The target is a bacterial MmcQ/YjbR family DNA-binding protein.

Target sequence: MNYDSLCKYLEAKPDSRRDMPFGADTLVFKVMGKIFALVAWQADPLTVNLKVDPVEALFLRKQYPAVMAGYHMNKKHWNTVTLDGSIPDAEIQRMIDDSYGLVVKGLSKAQQDRLRMMGWMDDEA

Starting antibody Fv, numbered sequentially along each chain: VH: QITLKESGPTLVKPTQTLTLTCTVSGFSLDEANINWIRQPPGKALEWLGVIADIFGTQYNAAFMSRLTITKDNSKNQVVLTMNNMDPVDTATYYCARSDTIDFEFYLDYWGQGTLVTVSS VL: DIQMTQSPSSLSASVGDRVTITCKASQDLYDNLAWYQQKPGKAPKLLIYDADTRDTGVPDRFSGSGYGTDFTFTISSLQPEDIATYFCQQSLSIRTTFGQGTKLEIK

In silico complex, binder last:
Amino acid sequence: MNYDSLCKYLEAKPDSRRDMPFGADTLVFKVMGKIFALVAWQADPLTVNLKVDPVEALFLRKQYPAVMAGYHMNKKHWNTVTLDGSIPDAEIQRMIDDSYGLVVKGLSKAQQDRLRMMGWMDDEA
Amino acid sequence: QITLKESGPTLVKPTQTLTLTCTVSGFSLDEANINWIRQPPGKALEWLGVIADIFGTQYNAAFMSRLTITKDNSKNQVVLTMNNMDPVDTATYYCARSDTIDFEFYLDYWGQGTLVTVSS
Amino acid sequence: DIQMTQSPSSLSASVGDRVTITCKASQDLYDNLAWYQQKPGKAPKLLIYDADTRDTGVPDRFSGSGYGTDFTFTISSLQPEDIATYFCQQSLSIRTTFGQGTKLEIK
């Protein structure tokens, strides 16, 4: 998964908005103002930070050498995924879907209802 | 139990450097961003800066030339250093935290604050 | 940086009154706005986050509403212990900013 395909997938999420709130090195994707992905877009290979269930985080880190504890982030709830080709694109997309879903679950019910009107489906995982 | 406590001198002379320490308990500094905020007597809250892992240290532009925030995870401490103090810097100084889980920057726990008076 | 404009700057009301304070942001915050209570001589205390969510242990007479740039904080029935200064804060950016505060007094 390269920069263009990653951004296209992240941007396709309902209400996805991109921003650079922390400077030019980190591209951030938000849903209803909440961050669900951070991309080190100048890195080679690319990395993406994704929110994750703490139990699933440990499983993914054991399964994939390219998955590490969130770099400069909460290490229980965030993973850093290196896009070096060792992880199938479908699995990276599943991790993105899971991050988005976790963030949406933390929104108010009114905001979740707005997202459903924009095309969000509860079973996106 | 989550606590933050500011410590340091309460009286500083003009031109001196202020050093304040925020000591935290009940959480790891890896789990939170620590903010410094001040409040001159009878006036509004004024954000000074924050130390965060992913974004490093961020400062209010009005103070960045004389302000340094550092942390030591092993000591559970965050240190504010502010150079060239002036009487207008007389204020109560607070440390306060926001978490790193959801990048929500509201301040859920505050220290009790410490009044710093700058006078000759 | 995001500018926060809070009004009124001071307010006097009687016990049992409904009190309303407003906060306006210079840009879209979504729901990323918090309200704080500061009693005299004390540190600020978080009351409301994400515009409308009460922090744990906050009485239900305190409420918030709004989305985007315009936000409202309400005390449904003022109590004597609610004498304080109230602040809004944008929580969207790590470079956070506060409203000027509203000093609330009992008549």

Every structure and binding effect described here is a computer prediction, not a measurement.

What does VH I101G + VL I94W do, given that VH Ile101 rests against target Asn74 and His77, and VL Ile94 against target Phe22? The pair is predicted to be harmless but no help, so the start remains the current lead. Gly101 loses the packing yet keeps a backbone hydrogen bond to target Trp78, which needs no side chain. Trp94 still covers Phe22 and adds a possibly compensating bond to the backbone of target Pro21.

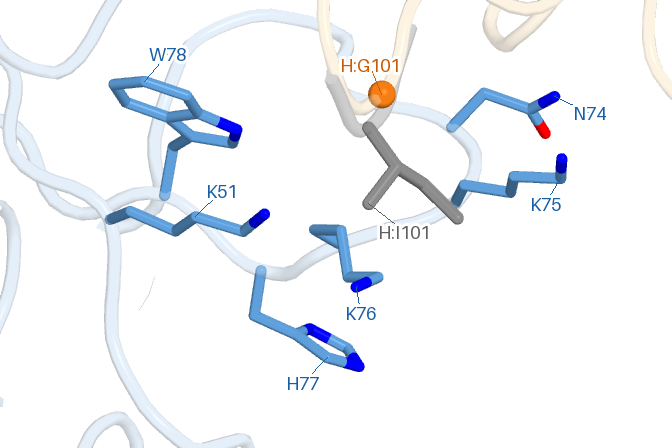
VH I101G near target Asn74, His77 and Trp78, with the old side chain gray, the new orange and the target blue, as in all close-ups. In every panel, a dashed line is a polar contact in that particular model; the discussion ignores those that don't recur across predictions.

VH Asp53 touches target His72 and bonds to it through its own backbone, while VH Phe55 meets target Phe22 and Leu38. How does VH D53H + F55L fare? It ranks worse. No reliable model of the complex emerges, so the cause is uncertain, though leucine may cover that hydrophobic patch less well than a ring.

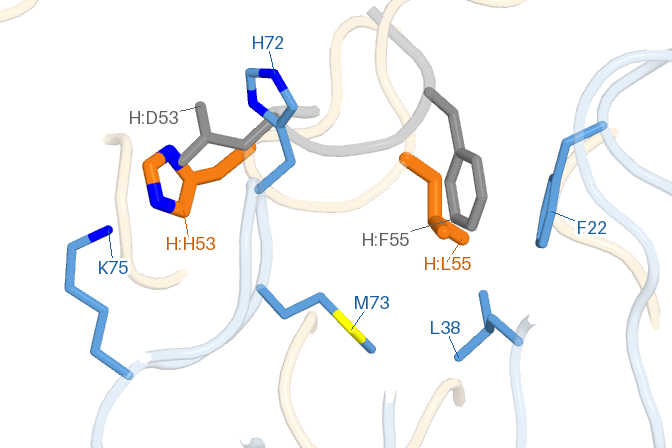
VH D53H + F55L among target Phe22, Leu38, His72 and Met73.

What about VH F55W + F103V, which alters the ring beside target Phe22 and Leu38 and the ring nestled among target Ile35, Leu38, Met73 and Trp78? Predicted affinity is far lower. The new contacts cannot be placed with confidence. Tryptophan might crowd its site, or valine might fit its own poorly, and this variant cannot separate the two.

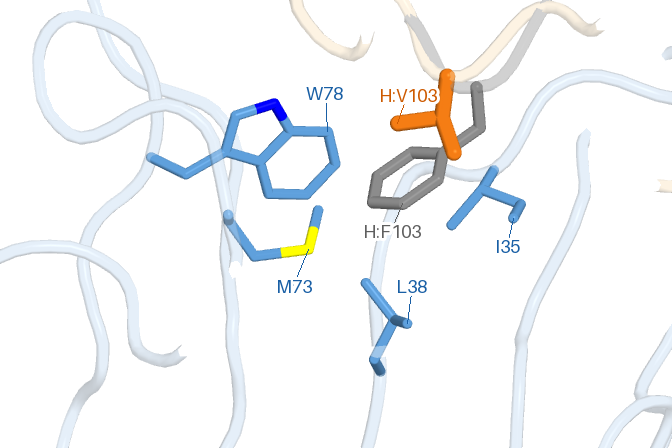
VH F103V beside target Ile35, Leu38, Met73 and Trp78.

VH Glu31 only brushes target Asn74 and Lys76, whereas VH Glu104 forms a salt bridge with target Lys34. Where does VH E31D + E104F rank? It is about level with the current lead. Phe104 just grazes Lys34, and VL Asp31 also loses its bridge to that lysine. Gains may offset this: VH Asp31 hydrogen-bonds to Asn74, and VL picks up contacts with target Arg17, Gly33 and Gln111.

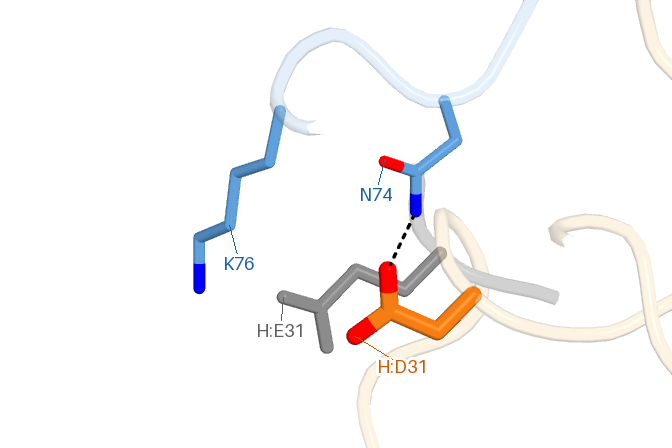
VH E31D next to target Asn74 and Lys76.

How does VH D53S + F103S compare, with serines replacing the aspartate on target His72 and the ring against target Ile35, Leu38, Met73 and Trp78? Predicted affinity hardly moves. Ser53 still touches His72, Ser103 keeps only Ile35, and VH Ile54 loses its backbone bond to His72. New contacts from VH Asp30 to His72 and VH Glu31 to target Asn74 may compensate. The ring at 103 is apparently dispensable in some settings.

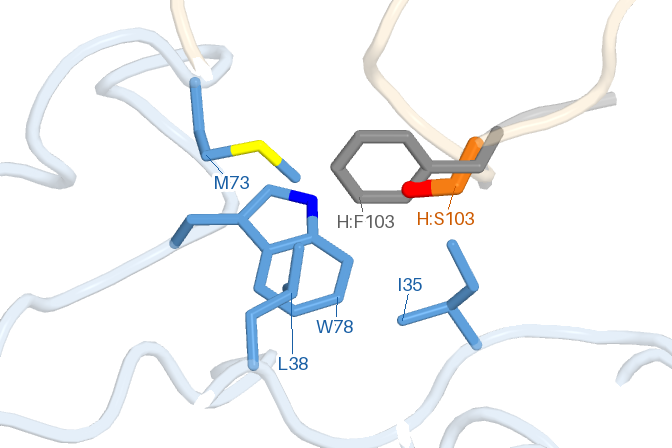
VH F103S with target Ile35, Leu38, Met73 and Trp78.

VH Thr100 lies at the fringe of target Asn74 and Trp78, and VL Ile94 leans on target Phe22. What follows from VH T100E + VL I94L? The combination is predicted to be harmful. Its modelled arrangement is too uncertain to show why, although a longer, charged side chain at 100 could be hard to accommodate.

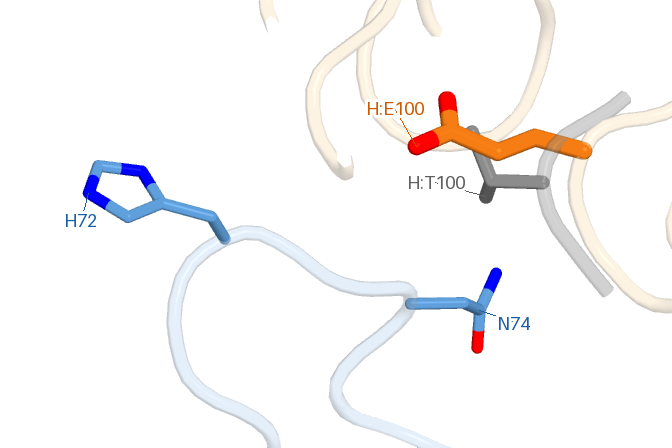
VH T100E near target His72 and Asn74.

What happens with VH E31D + VL I94V, which shortens the glutamate skimming target Asn74 and Lys76 and the isoleucine on target Phe22? The ranking is essentially unchanged. VH Asp31 stays marginal, Val94 makes no lasting contact, and VL Asp31 loses its bridge to target Lys34, while VL Leu92 gains target Gly33. Neither lost contact seems essential.

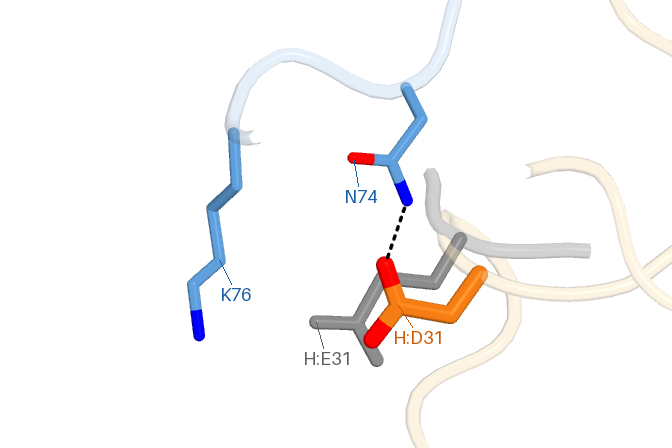
VH E31D alongside target Asn74 and Lys76.

VH Asp53 sits on target His72, and VL Asp31 pairs with target Lys34. What is the effect of removing both charges through VH D53I + VL D31N? It is predicted to be harmless, with no clear gain. Ile53 turns to target Met73 and Asn31 hydrogen-bonds to target Gln111, while some VH packing on target His72 and Asn74 disappears. Lys34 retains other acidic partners, which probably makes this one expendable.

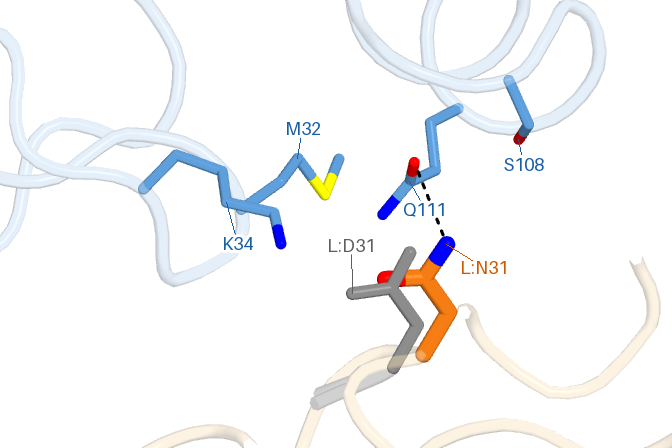
VL D31N among target Met32, Lys34, Ser108 and Gln111.

And what of VH D53I + I101L, which joins that same replacement beside target His72 to a change in the isoleucine on target Asn74 and His77? This variant ranks far worse and yields no dependable structure. Since D53I is tolerated in the previous pairing, suspicion falls on Leu101 or on the combination. Glycine is tolerated at 101, so an awkward fit seems likelier than lost packing.

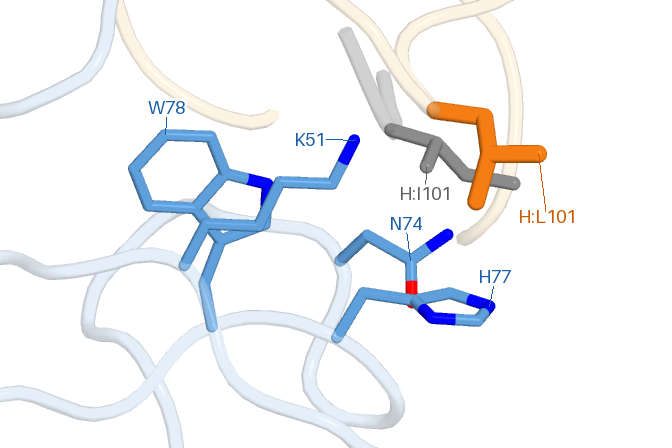
VH I101L near target Lys51, Asn74, His77 and Trp78.

VH Glu104 and VL Asp31 both form salt bridges with target Lys34. What does VH E104D + VL D31A bring? Predicted affinity is higher, and this becomes the current lead. Asp104 keeps the bridge, Ala31 settles against target Gln111, and VL Tyr67 reaches target Met32. A shorter acid may hold the lysine with less loss of freedom, while alanine may relieve crowding of negative charges, but neither replacement is tested alone.

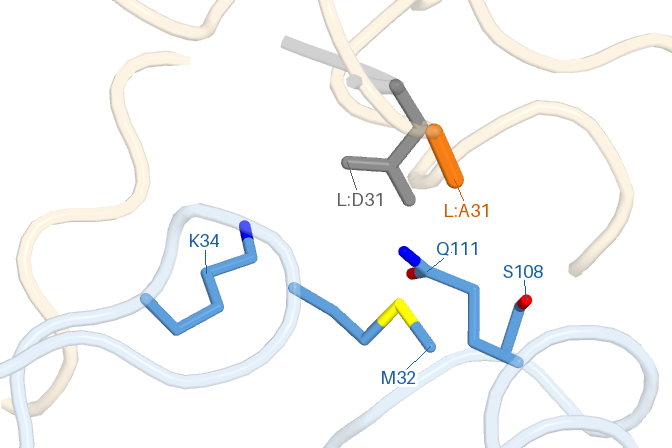
VL D31A with target Met32, Lys34, Ser108 and Gln111.

In the current lead, VH Asp53 scarcely reaches target His72, and VH Asp102 pairs with target Lys51. How does VH D53H + D102Y rank? It ranks worse. His53 contacts His72 and target Met73 and bonds to the latter's backbone, but Tyr102 merely lies against Lys51. The lost salt bridge is a plausible cause, though His53 also appears in an earlier unfavorable pair.

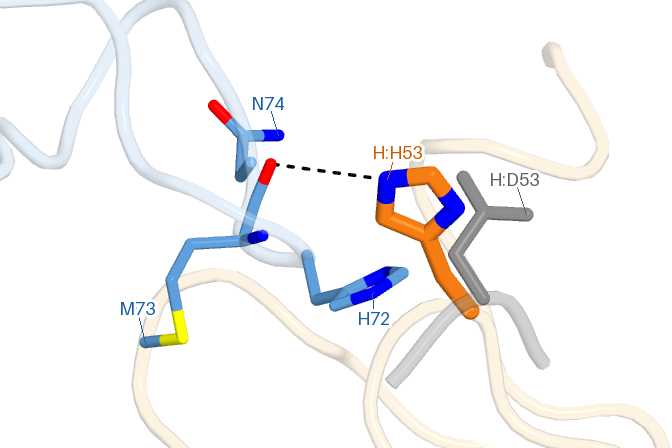
VH D53H beside target His72, Met73 and Asn74.

What comes of VH I101K + VL Y30S, when the isoleucine touches target His77 and the tyrosine covers target Met32 and Gly33? The pair is predicted to be helpful and is carried forward. Lys101 preserves the His77 contact and the backbone bond to target Trp78. Ser30 largely lets go, while VL Asp52 gains a hydrogen bond to target Ser108. Lysine's greasy stem and charged tip may suit a partly exposed site, but the contacts do not clearly explain the gain.

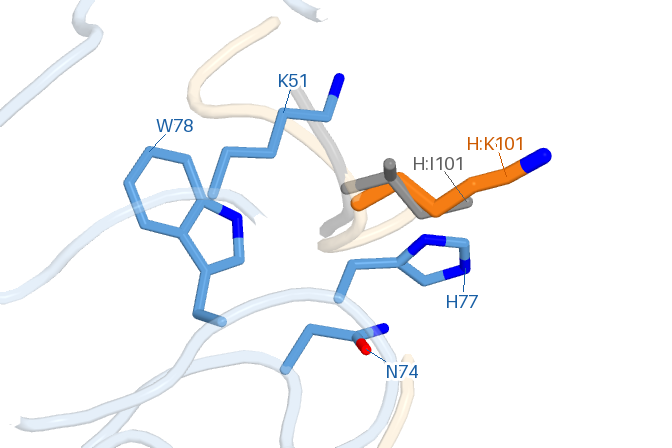
VH I101K among target Lys51, Asn74, His77 and Trp78.

VH Phe103 now rests on target Ile35, Leu38 and Trp78, and VL Asn32 hydrogen-bonds to target Lys34 and the Gly33 backbone. How does VH F103G + VL N32D perform? Predicted affinity is much lower, and the binder's placement becomes unreliable. Because serine is tolerated at 103 in another pairing, ring loss may not be the whole story. Glycine could loosen the loop, and aspartate lacks the amide that can donate a bond to a backbone carbonyl.

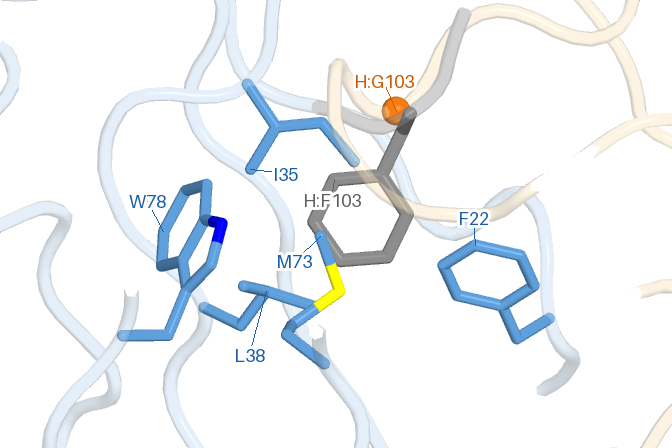
VH F103G near target Ile35, Leu38, Met73 and Trp78.

VH Ile54 makes only glancing contact with target His72 and Met73, while VH Lys101 lies along target His77. What does VH I54L + K101Y do? It ranks worse than the current lead. Leu54 remains peripheral, and Tyr101 keeps the old contacts while adding target Lys51. However, VH Thr100 rearranges its bonding to target Asn74, and VL Asn32 loses its bond to target Lys34. These disturbances may outweigh the extra packing.

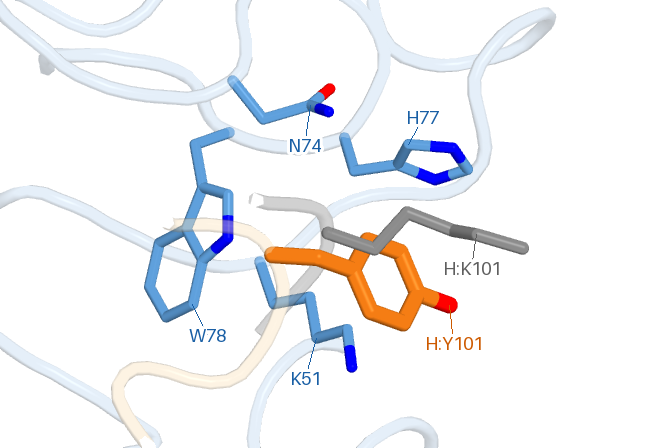
VH K101Y with target Lys51, Asn74, His77 and Trp78.

What is the result of VL N32Q + D52S, given that Asn32 hydrogen-bonds to target Gly33 and Lys34, and Asp52 to target Ser108? Together they are predicted to be harmful. Gln32 touches Lys34 without those bonds, Ser52 has no stable partner, and VL Tyr67 leaves target Met32 and Arg114. Glutamine may be too long to align its amide, although the loss at 52 could also matter.

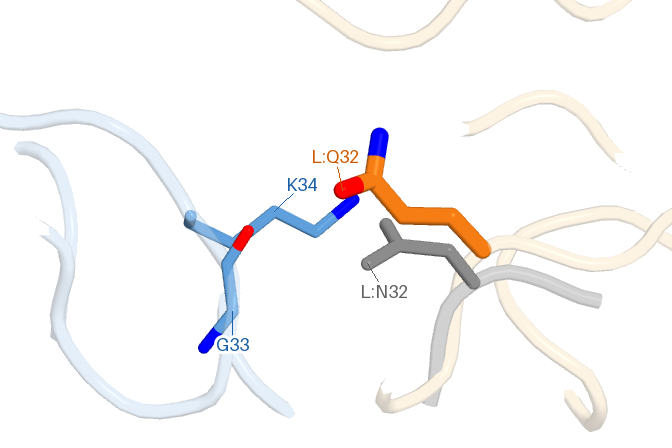
VL N32Q beside target Gly33 and Lys34.

VH Asn33 has no consistent target contact, and VL Ser30 hardly meets target Met32 and Gly33. Where does VH N33F + VL S30Y land? It ranks better and becomes the current lead. The restored tyrosine covers Met32 and Gly33 again, while Phe33 still lacks a steady partner. The binder shifts, giving up bonds from VH Thr100 to target Asn74 and VL Asp52 to target Ser108, as VH Asp30 bonds to target His72 and the Met73 backbone. Phe33 may act indirectly by reshaping the loops, but its share is unknown.

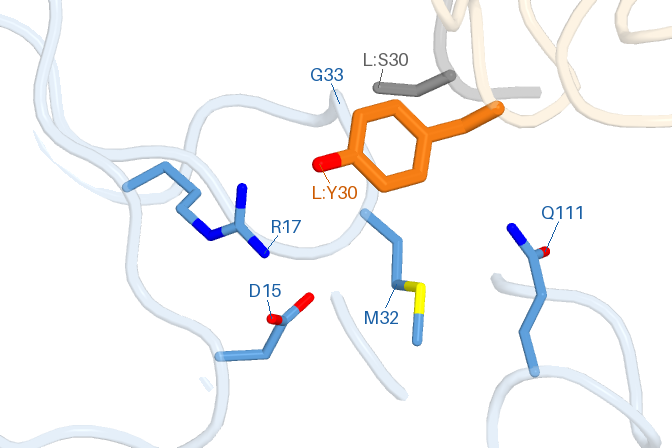
VL S30Y near target Arg17, Met32 and Gly33.

How does VH F55Y + VL Y30W fare, enlarging the VH ring on target Leu38 and the VL ring on target Met32 and Gly33? Predicted affinity is about the same, so the current lead stays. Tyr55 moves to target Phe22 and Thr26, and Trp30 extends to target Arg17. Lost hydrogen bonds from VH Asp30 to target His72 and VH Glu31 to target Lys75 may cancel those gains.

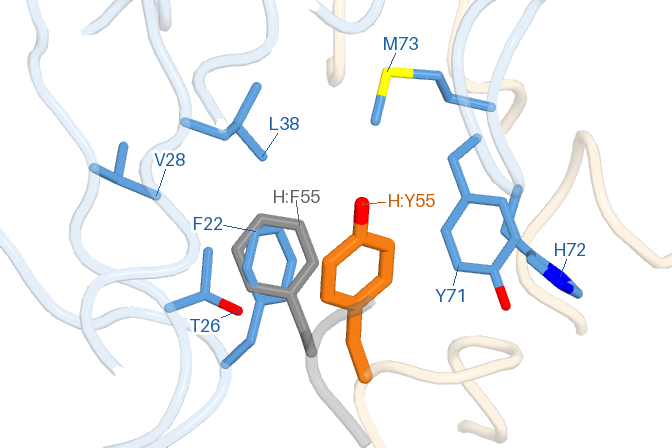
VH F55Y among target Phe22, Thr26 and Leu38.

The best design overall carries VH N33F + I101K + E104D and VL D31A, with VL Tyr30 back in place. It ranks far better than the start, and its interface is modelled with confidence.

Final sequences: VH: QITLKESGPTLVKPTQTLTLTCTVSGFSLDEAFINWIRQPPGKALEWLGVIADIFGTQYNAAFMSRLTITKDNSKNQVVLTMNNMDPVDTATYYCARSDTKDFDFYLDYWGQGTLVTVSS VL: DIQMTQSPSSLSASVGDRVTITCKASQDLYANLAWYQQKPGKAPKLLIYDADTRDTGVPDRFSGSGYGTDFTFTISSLQPEDIATYFCQQSLSIRTTFGQGTKLEIK

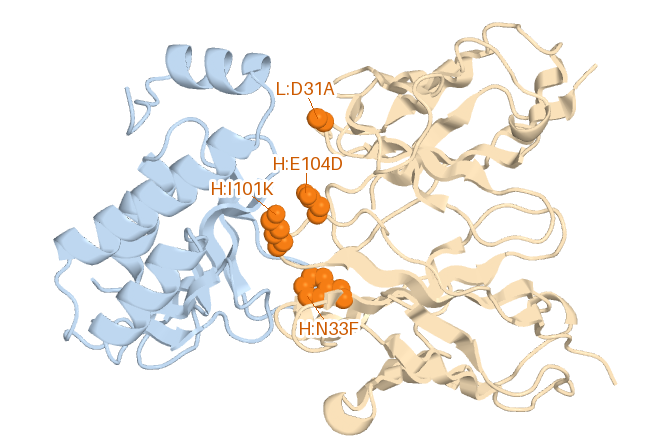
The whole final complex, with the target pale blue, the binder pale orange and side chains that differ from the start as orange spheres.

The predictions favor a binder that meets this target's lysines with short, well-placed polar groups: VH Asp102 for target Lys51, and VH Asp104, VL Asp50 and the amide of VL Asn32 for target Lys34. Another acid at VL 31 appears unnecessary. They also favor aromatic cover, with VH Phe103 against target Ile35, Leu38, Met73 and Trp78, VH Phe55 on Leu38, and VL Tyr30 over target Met32 and Gly33, although serine is accommodated at VH 103 or VL 30 in some pairings. Along the target stretch from His72 to Trp78, VH Asp30, Glu31, Asp53, Thr100 and Lys101 supply hydrogen bonds, often involving backbone atoms.

Because the replacements all come in pairs, the warnings are tentative. The predictions disfavor variants with histidine at VH 53, leucine or tryptophan at VH 55, glutamate at VH 100, leucine or tyrosine at VH 101, or valine or glycine at VH 103, as well as those that give up VH Asp102 or VL Asn32.